Designing a minibinder for an OsmC family protein

A strand lying beside a helix poses a double chemical problem: a partner must satisfy backbone hydrogen bonds while fitting a mixture of greasy and charged side chains. Such is the site on this target, an OsmC family protein from a Chloroflexota bacterium.

Target sequence: MKEGSMANDDLVVNRVRSASTATPGRSISQVRDRQLVIDEPTHLGGPGEEVTPADAFLAGVSACGVLLVQGRARETAVRLEKIEVNLVAVRRRSDTSVFQRIDMSFQFTGPSPQQADQLVEHYKSH

Starting binder: SPNVSRVRMRIFNINLNEVEGDLDADRLRELARRAEASTDPEERARLKQQMVAMLRAAGLDEVADDLSKSFGVMIHVDNKRKRMIVIILTRQ

Computed backbone of the complex, before any changes:
């Protein structure tokens, strides 16, 4: 089977390179001409100064919530003055490899309560 | 202020191997799908009550409590990994 021109046009590809640094527990990730510095916390032997790997992942999740909601509000002509997402993620200390729960609190300024419900339902479905 | 609306989405990641008793996760997923597709408020309420009862019988009281207050639910099941993801929308 060939993954020719149709497969290339049908795909979105993200490329990320992550590498160690001379500082134990500190990494640098490269995306295009941008960089993210990510630290392990001090109790795991890292500097604890930059965001952790989990923090970076969760920031992506919450940012997706903000951006997808903004896009949907634009598509449906809903007036959206402000959108804020507060995210809390919970893991057991005995198993930090699996999130037990993620809470995302969406705070809207502008939309009616019913419009706000619909925007979050859209996010949930996508 | 009256312009501010708050919605919470809570995502539970449940290990089915640690659940008390037998929980039919595929049944829960189907009930959630039917409830979300239904436009009949009475049918939606009846399906929600069934899901809540199943969750309580399995000892998942926090999930059941949130579901009972919810206006939206989605359930995903990974039978290979014995995981159930429950997504619950509540109005704050």
């Amino acid at each position: 089977m060939k993954e020719g021109s149709m497969a290339n046009d049908d795909l979105v590809v993200n490329r990320v390179r992550s590498a160690s640094t001379a500082t134990p527990g500190r990494s640098i990730s490269q995306v295009r001409d941008r960089q993210l510095v990510i630290d392990e916390p001090t109790h795991l032997g890292g500097p604890g100064e930059e965001v952790t790997p989990a923090d970076a992942f969760l920031a992506g999740v919450s940012a997706c919530g903000v951006l997808l909601v903004q896009g949907r509000a634009r598509e449906t002509a809903v007036r959206l003055e402000k959108i804020e997402v507060n995210l809390v993620a919970v893991r057991r200390r005995s198993d930090t490899s699996v999130f037990q729960r993620i809470d995302m609190s969406f705070q809207f300024t502008g939309p009616s309560p019913q419009q706000a419900d619909q925007l979050v339902e859209h996010y949930k479905s996508h | 202020s009256p312009n501010v609306s708050r919605v919470r989405m809570r995502i539970f990641n449940i290990n089915l191997n640690e659940v008390e008793g037998d929980l039919d996760a595929d049944r829960l997923r189907e009930l959630a799908r039917r409830a979300e597709a239904s436009t009949d408020p009475e049918e939606r309420a009846r399906l929600k009550q069934q899901m809540v009862a199943m969750l309580r019988a399995a000892g998942l009281d926090e999930v059941a409590d949130d579901l009972s207050k919810s206006f939206g639910v989605m359930i995903h099941v990974d039978n290979k990994r014995k995981r159930m993801i429950v997504i619950i929308l509540t109005r704050q």

All structures and outcomes here come from computer prediction, not from laboratory measurement. The binder has 92 residues, and every residue named with a higher number belongs to the target. The binder's first strand pairs with the target strand from Gln100 to Phe108, while its second and third strands face the target helix bearing Asp117, Glu121 and Lys124. Each design is made from and compared with the incumbent, the best so far.

What does R6M do in the first strand? Predicted affinity holds steady. Methionine gives up arginine's hydrogen bond to target Gln107 but still rests against it, so that bond seems dispensable.

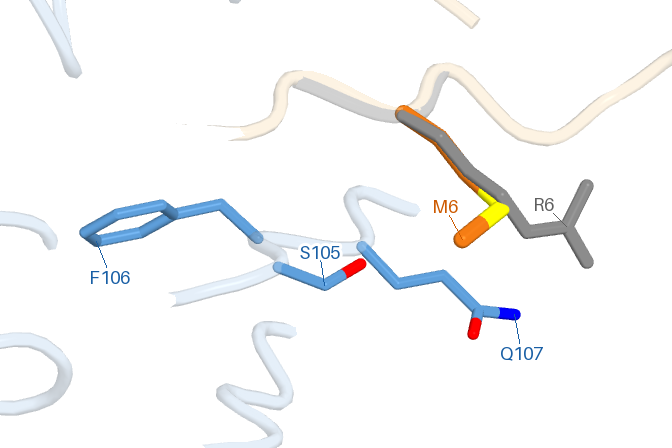
R6M beside target Gln107, with the old side chain gray, the new one orange and target residues blue. Throughout, dashed lines are the polar contacts of just the one model drawn; some don't hold up in repeat predictions, and the text doesn't count them.

How do S5V and V7P fare together? The modelled interaction gets weaker. Val5 gains contact with target Pro113 and Ala116, while Pro7 trades Ala116 for Phe106 and Phe108. Backbone pairing persists, but proline lacks an amide hydrogen and may suit this strand poorly.

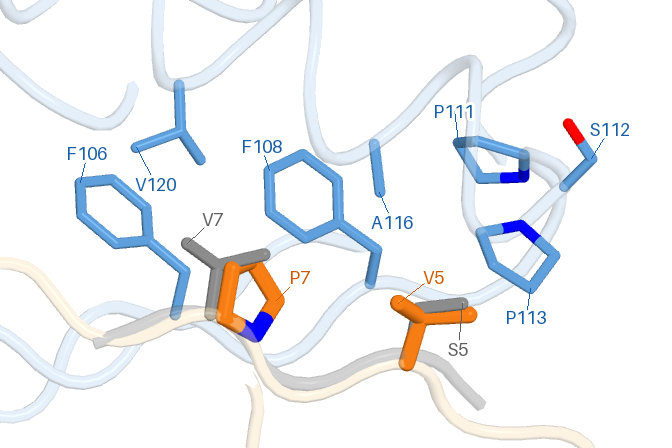
S5V and V7P near target Phe106, Phe108, Pro113 and Ala116.

What follows from V4S with M74Q? Predicted affinity is about the same. Ser4 replaces packing against target Gln107 with a hydrogen bond, and Gln74, in the second strand, lies against Lys124 as methionine did.

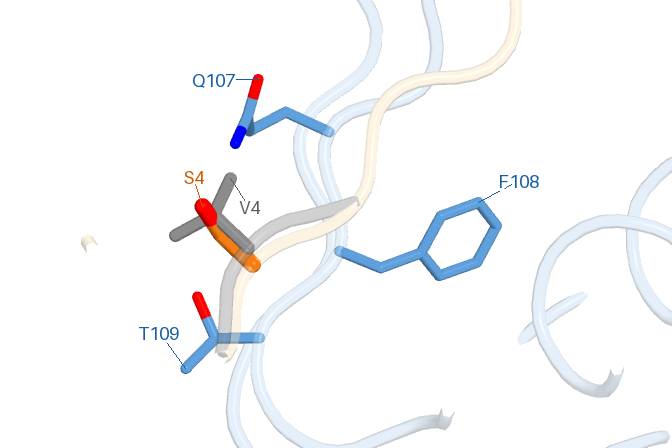
V4S beside target Gln107 and Thr109.

What happens with R91Y in the third strand? Predicted affinity decreases. Tyrosine touches target Asp117 and hydrogen-bonds to it, but arginine's salt bridge is gone, suggesting that this carboxylate prefers a charged partner.

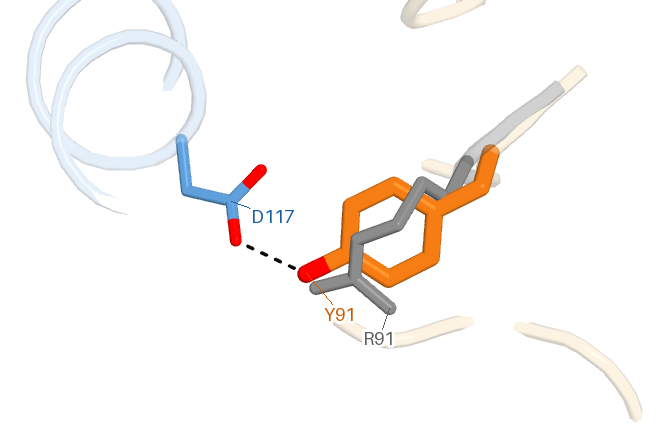
R91Y beside target Asp117.

How do F12W and M74T compare with the start? The modelled interaction gets much stronger, and this design becomes the incumbent. Trp12 lies against target Arg101 as phenylalanine did, offering a broader ring to the cation, though binder Glu62 loses its salt bridge there. Thr74 replaces packing against Lys124 with a hydrogen bond. Either change, or both, could account for the gain.

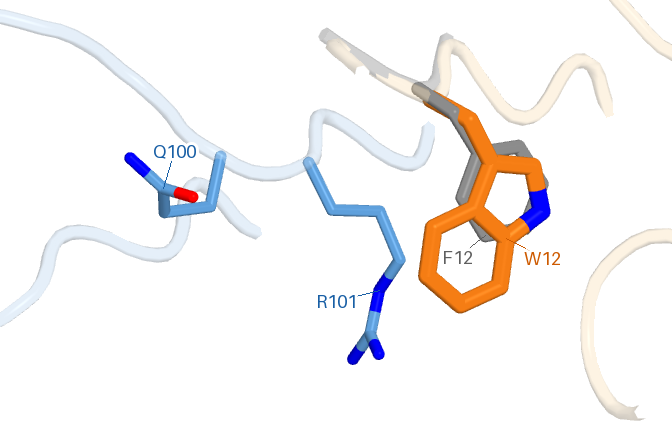
F12W beside target Gln100 and Arg101.

What does M9V do midway along the first strand? It weakens the modelled interaction. The backbone bond to target Met104 remains, but valine touches Phe106 instead of Tyr123 and Lys124. Methionine's reach to the helix probably matters.

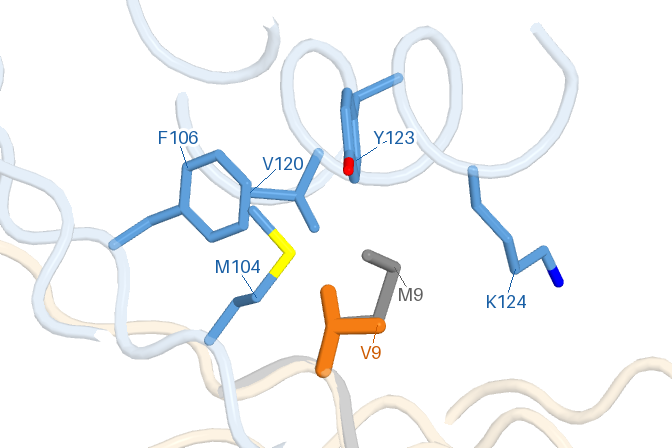
M9V among target Met104, Phe106, Tyr123 and Lys124.

What about F71L with R83K? Predicted affinity decreases. Binder Phe71 rested against target Asp117, which leucine only grazes, and Lys83 loses arginine's faint contact with Val98. The missing ring is the likelier cause, though neither change is tested alone.

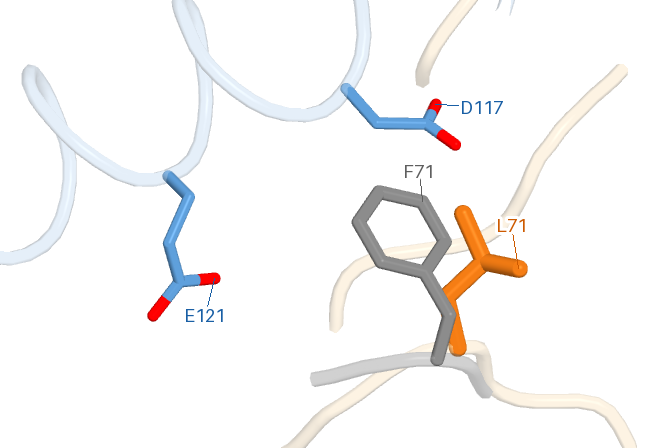
F71L near target Asp117 and Glu121.

Where do R6V and V73R lead? The modelled interaction is essentially unchanged. Val6 keeps contact with target Gln107 without the hydrogen bond, and binder position 73 only brushes Lys124 with either side chain.

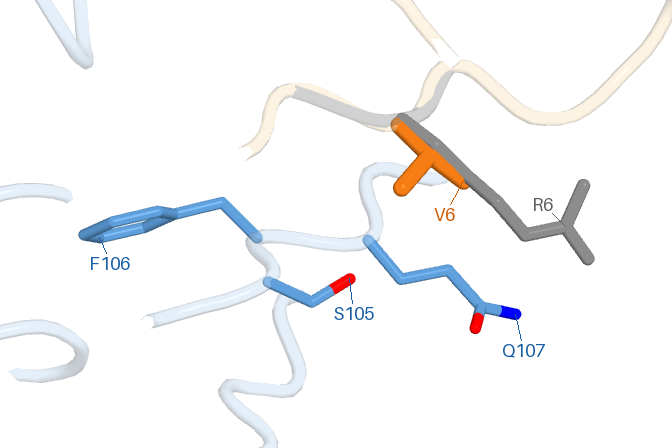
R6V beside target Ser105 and Gln107.

What is the effect of S5T? Predicted affinity stays level. Threonine keeps the backbone bond to target Phe108 and adds contact with Pro113 and Ala116, to no evident benefit.

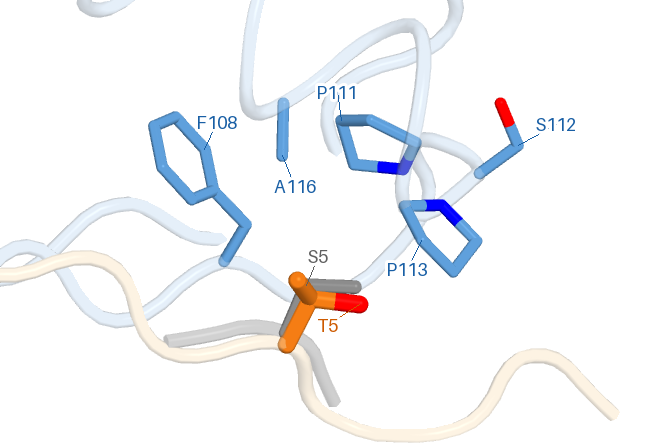
S5T near target Phe108, Pro113 and Ala116.

How does E36A, in the binder's first helix, turn out? It leaves predicted affinity about where it was. A salt bridge to target Lys124 disappears, so that pairing appears to contribute little.

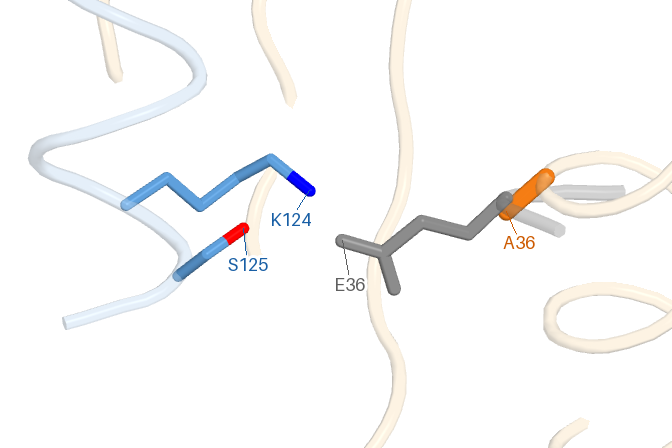
E36A near target Lys124 and Ser125.

What comes of R8V with T74V? The modelled interaction gets much weaker. Val8 settles against target Ser105, which arginine only skimmed. Val74 has nearly threonine's shape and touches Lys124 but cannot hydrogen-bond to it. That points to the lost hydroxyl, although R8V may share responsibility.

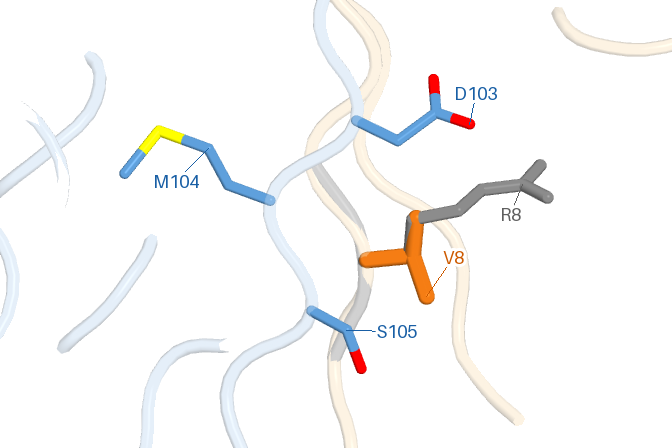
R8V beside target Asp103 and Ser105.

What does I87T do in the third strand? Predicted affinity increases, and the change joins the incumbent. Both side chains lie against target Lys124, so the contacts do not explain the gain. A smaller, more polar neighbor may suit the lysine.

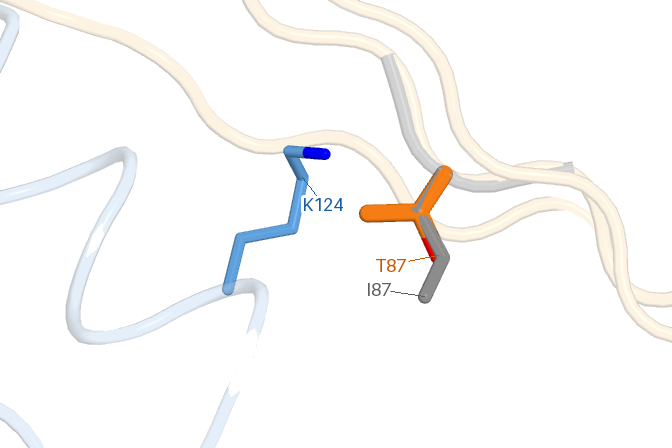
I87T beside target Lys124.

How do R8L and G72S fare? The modelled interaction gets stronger, and both are carried forward. Leu8 fits against target Asp103, where arginine made little contact, and Ser72 adds hydrogen bonds to Glu121 and Lys124 where glycine had no lasting contact. Binder Arg91 also gains packing against Asp117. This comparison cannot divide the credit.

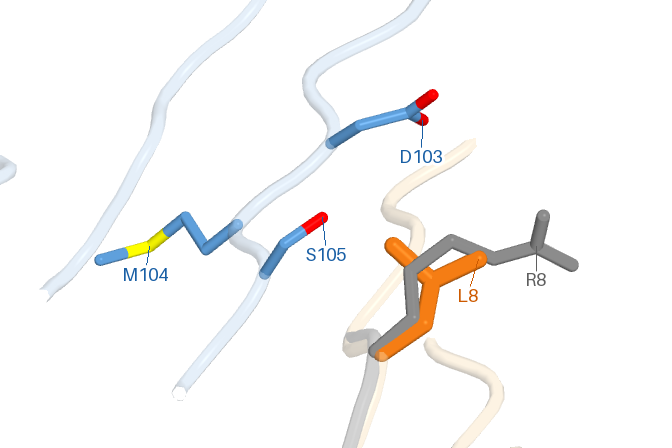
R8L beside target Asp103, Met104 and Ser105.

What happens when L8R accompanies R10E? Predicted affinity decreases sharply. Binder Arg10 lay against target Arg101 and Asp103, forming a salt bridge with the latter, whereas Glu10 hardly engages the strand. Arg8 forms its own bridge to Asp103, which apparently cannot compensate.

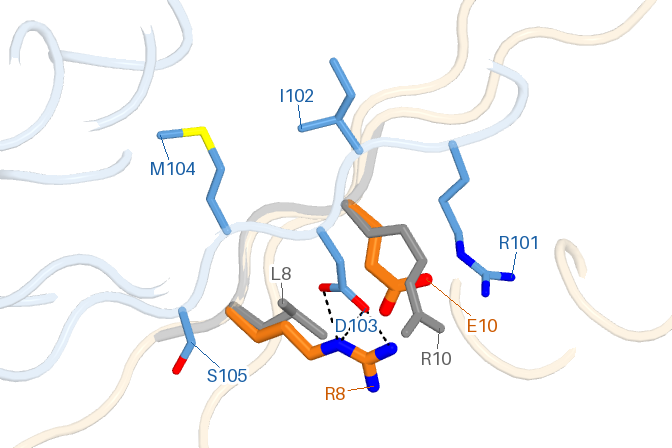
L8R and R10E opposite target Arg101, Asp103 and Ser105.

And R10E alone? The modelled interaction gets weaker. Glutamate forms a salt bridge with target Arg101, as do binder Glu62 and Asp66, but it puts negative charge beside Asp103. Pairing with Asp103 seems the more valuable option. The milder loss than in the previous design also suggests that leucine is preferable to arginine at position 8, at least alongside Glu10.

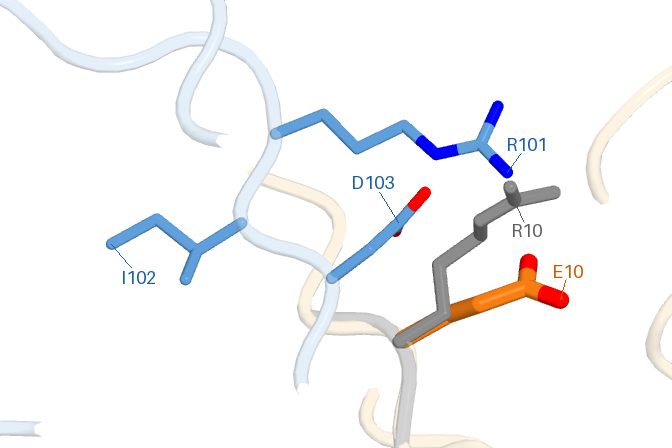
R10E beside target Arg101 and Asp103.

What results from V7R with S72Y? Predicted affinity decreases. Arg7 keeps valine's contacts and adds others, including a salt bridge to target Asp117. Tyr72 lies against Glu121 and Lys124 but loses serine's hydrogen bond to Glu121. That loss, or the bulk at either position, may outweigh the additions.

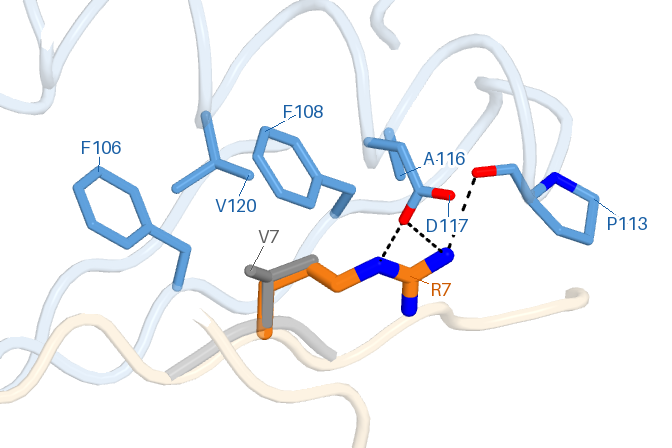
V7R among target Phe108, Pro113, Asp117 and Val120.

How does V7Y do with R10Y? The modelled interaction becomes far weaker. Tyr7 adds aromatic contacts and hydrogen bonds to target Asp117, while binder Phe71 and Arg91 lose their packing there. Tyr10 touches Asp103 but gives up the salt bridge and the contact with Arg101. Either change could be costly.

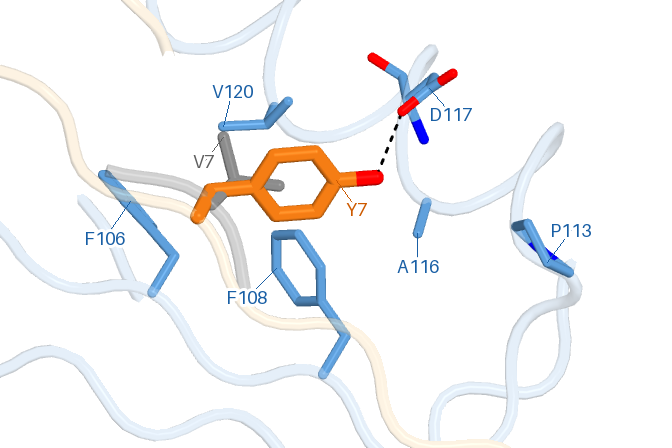
V7Y among target Phe106, Phe108, Asp117 and Val120.

What if V7Y comes with S72G instead? Predicted affinity roughly matches the incumbent's. Tyr7 again bonds to target Asp117, while Gly72 loses the bonds to Glu121 and Lys124. The effects may cancel, or both may be small. Since Tyr7 is tolerated here, R10Y is the likelier source of the previous loss.

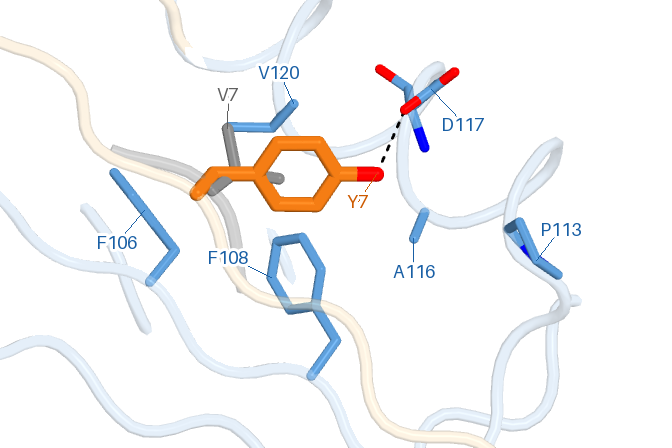
V7Y near target Phe108, Ala116, Asp117 and Val120.

What do M9R and S72D bring? The modelled interaction gets weaker. Arg9 keeps its backbone bond and contact with target Tyr123 and gains Phe106, but loses packing against Met104 and Lys124. Asp72 exchanges serine's hydrogen bonds for a salt bridge to Lys124. Charge among greasy groups at position 9, or an acid near Glu121, could explain the decline.

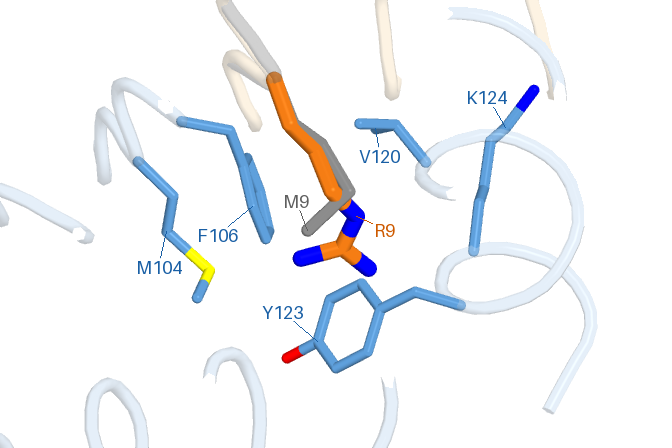
M9R among target Met104, Phe106, Tyr123 and Lys124.

The best design overall carries R8L, F12W, G72S, M74T and I87T, and its predicted affinity is far higher than that of the start.

Final binder: SPNVSRVLMRIWNINLNEVEGDLDADRLRELARRAEASTDPEERARLKQQMVAMLRAAGLDEVADDLSKSFSVTIHVDNKRKRMIVTILTRQ

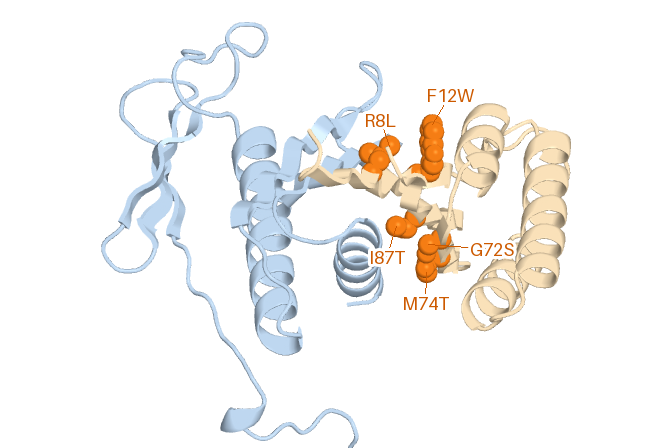
The final complex, with the target pale blue, the binder pale orange and side chains that differ from the start as orange spheres.

The predictions favor a binder that pairs with the target strand through the backbone of positions 5, 7, 9, 11 and 13. Along that strand, valine suffices at 7, a long nonpolar methionine at 9 reaches the helix, and arginine at 10 pairs with target Asp103. Leucine at 8 and tryptophan at 12 are also favored, though each arrived with another change. Facing the helix, the preference is for small hydroxyl side chains at 72, 74 and 87 around target Lys124, with binder Phe71 and Arg91 against Asp117.

Binder positions 4, 6, 36 and 73 appear tolerant. The predictions argue against shortening Met9, making position 10 acidic or removing the charge at 91. Less directly, they also discourage proline in the pairing strand, arginine at 9, tyrosine at 10 and loss of the hydroxyl at 74.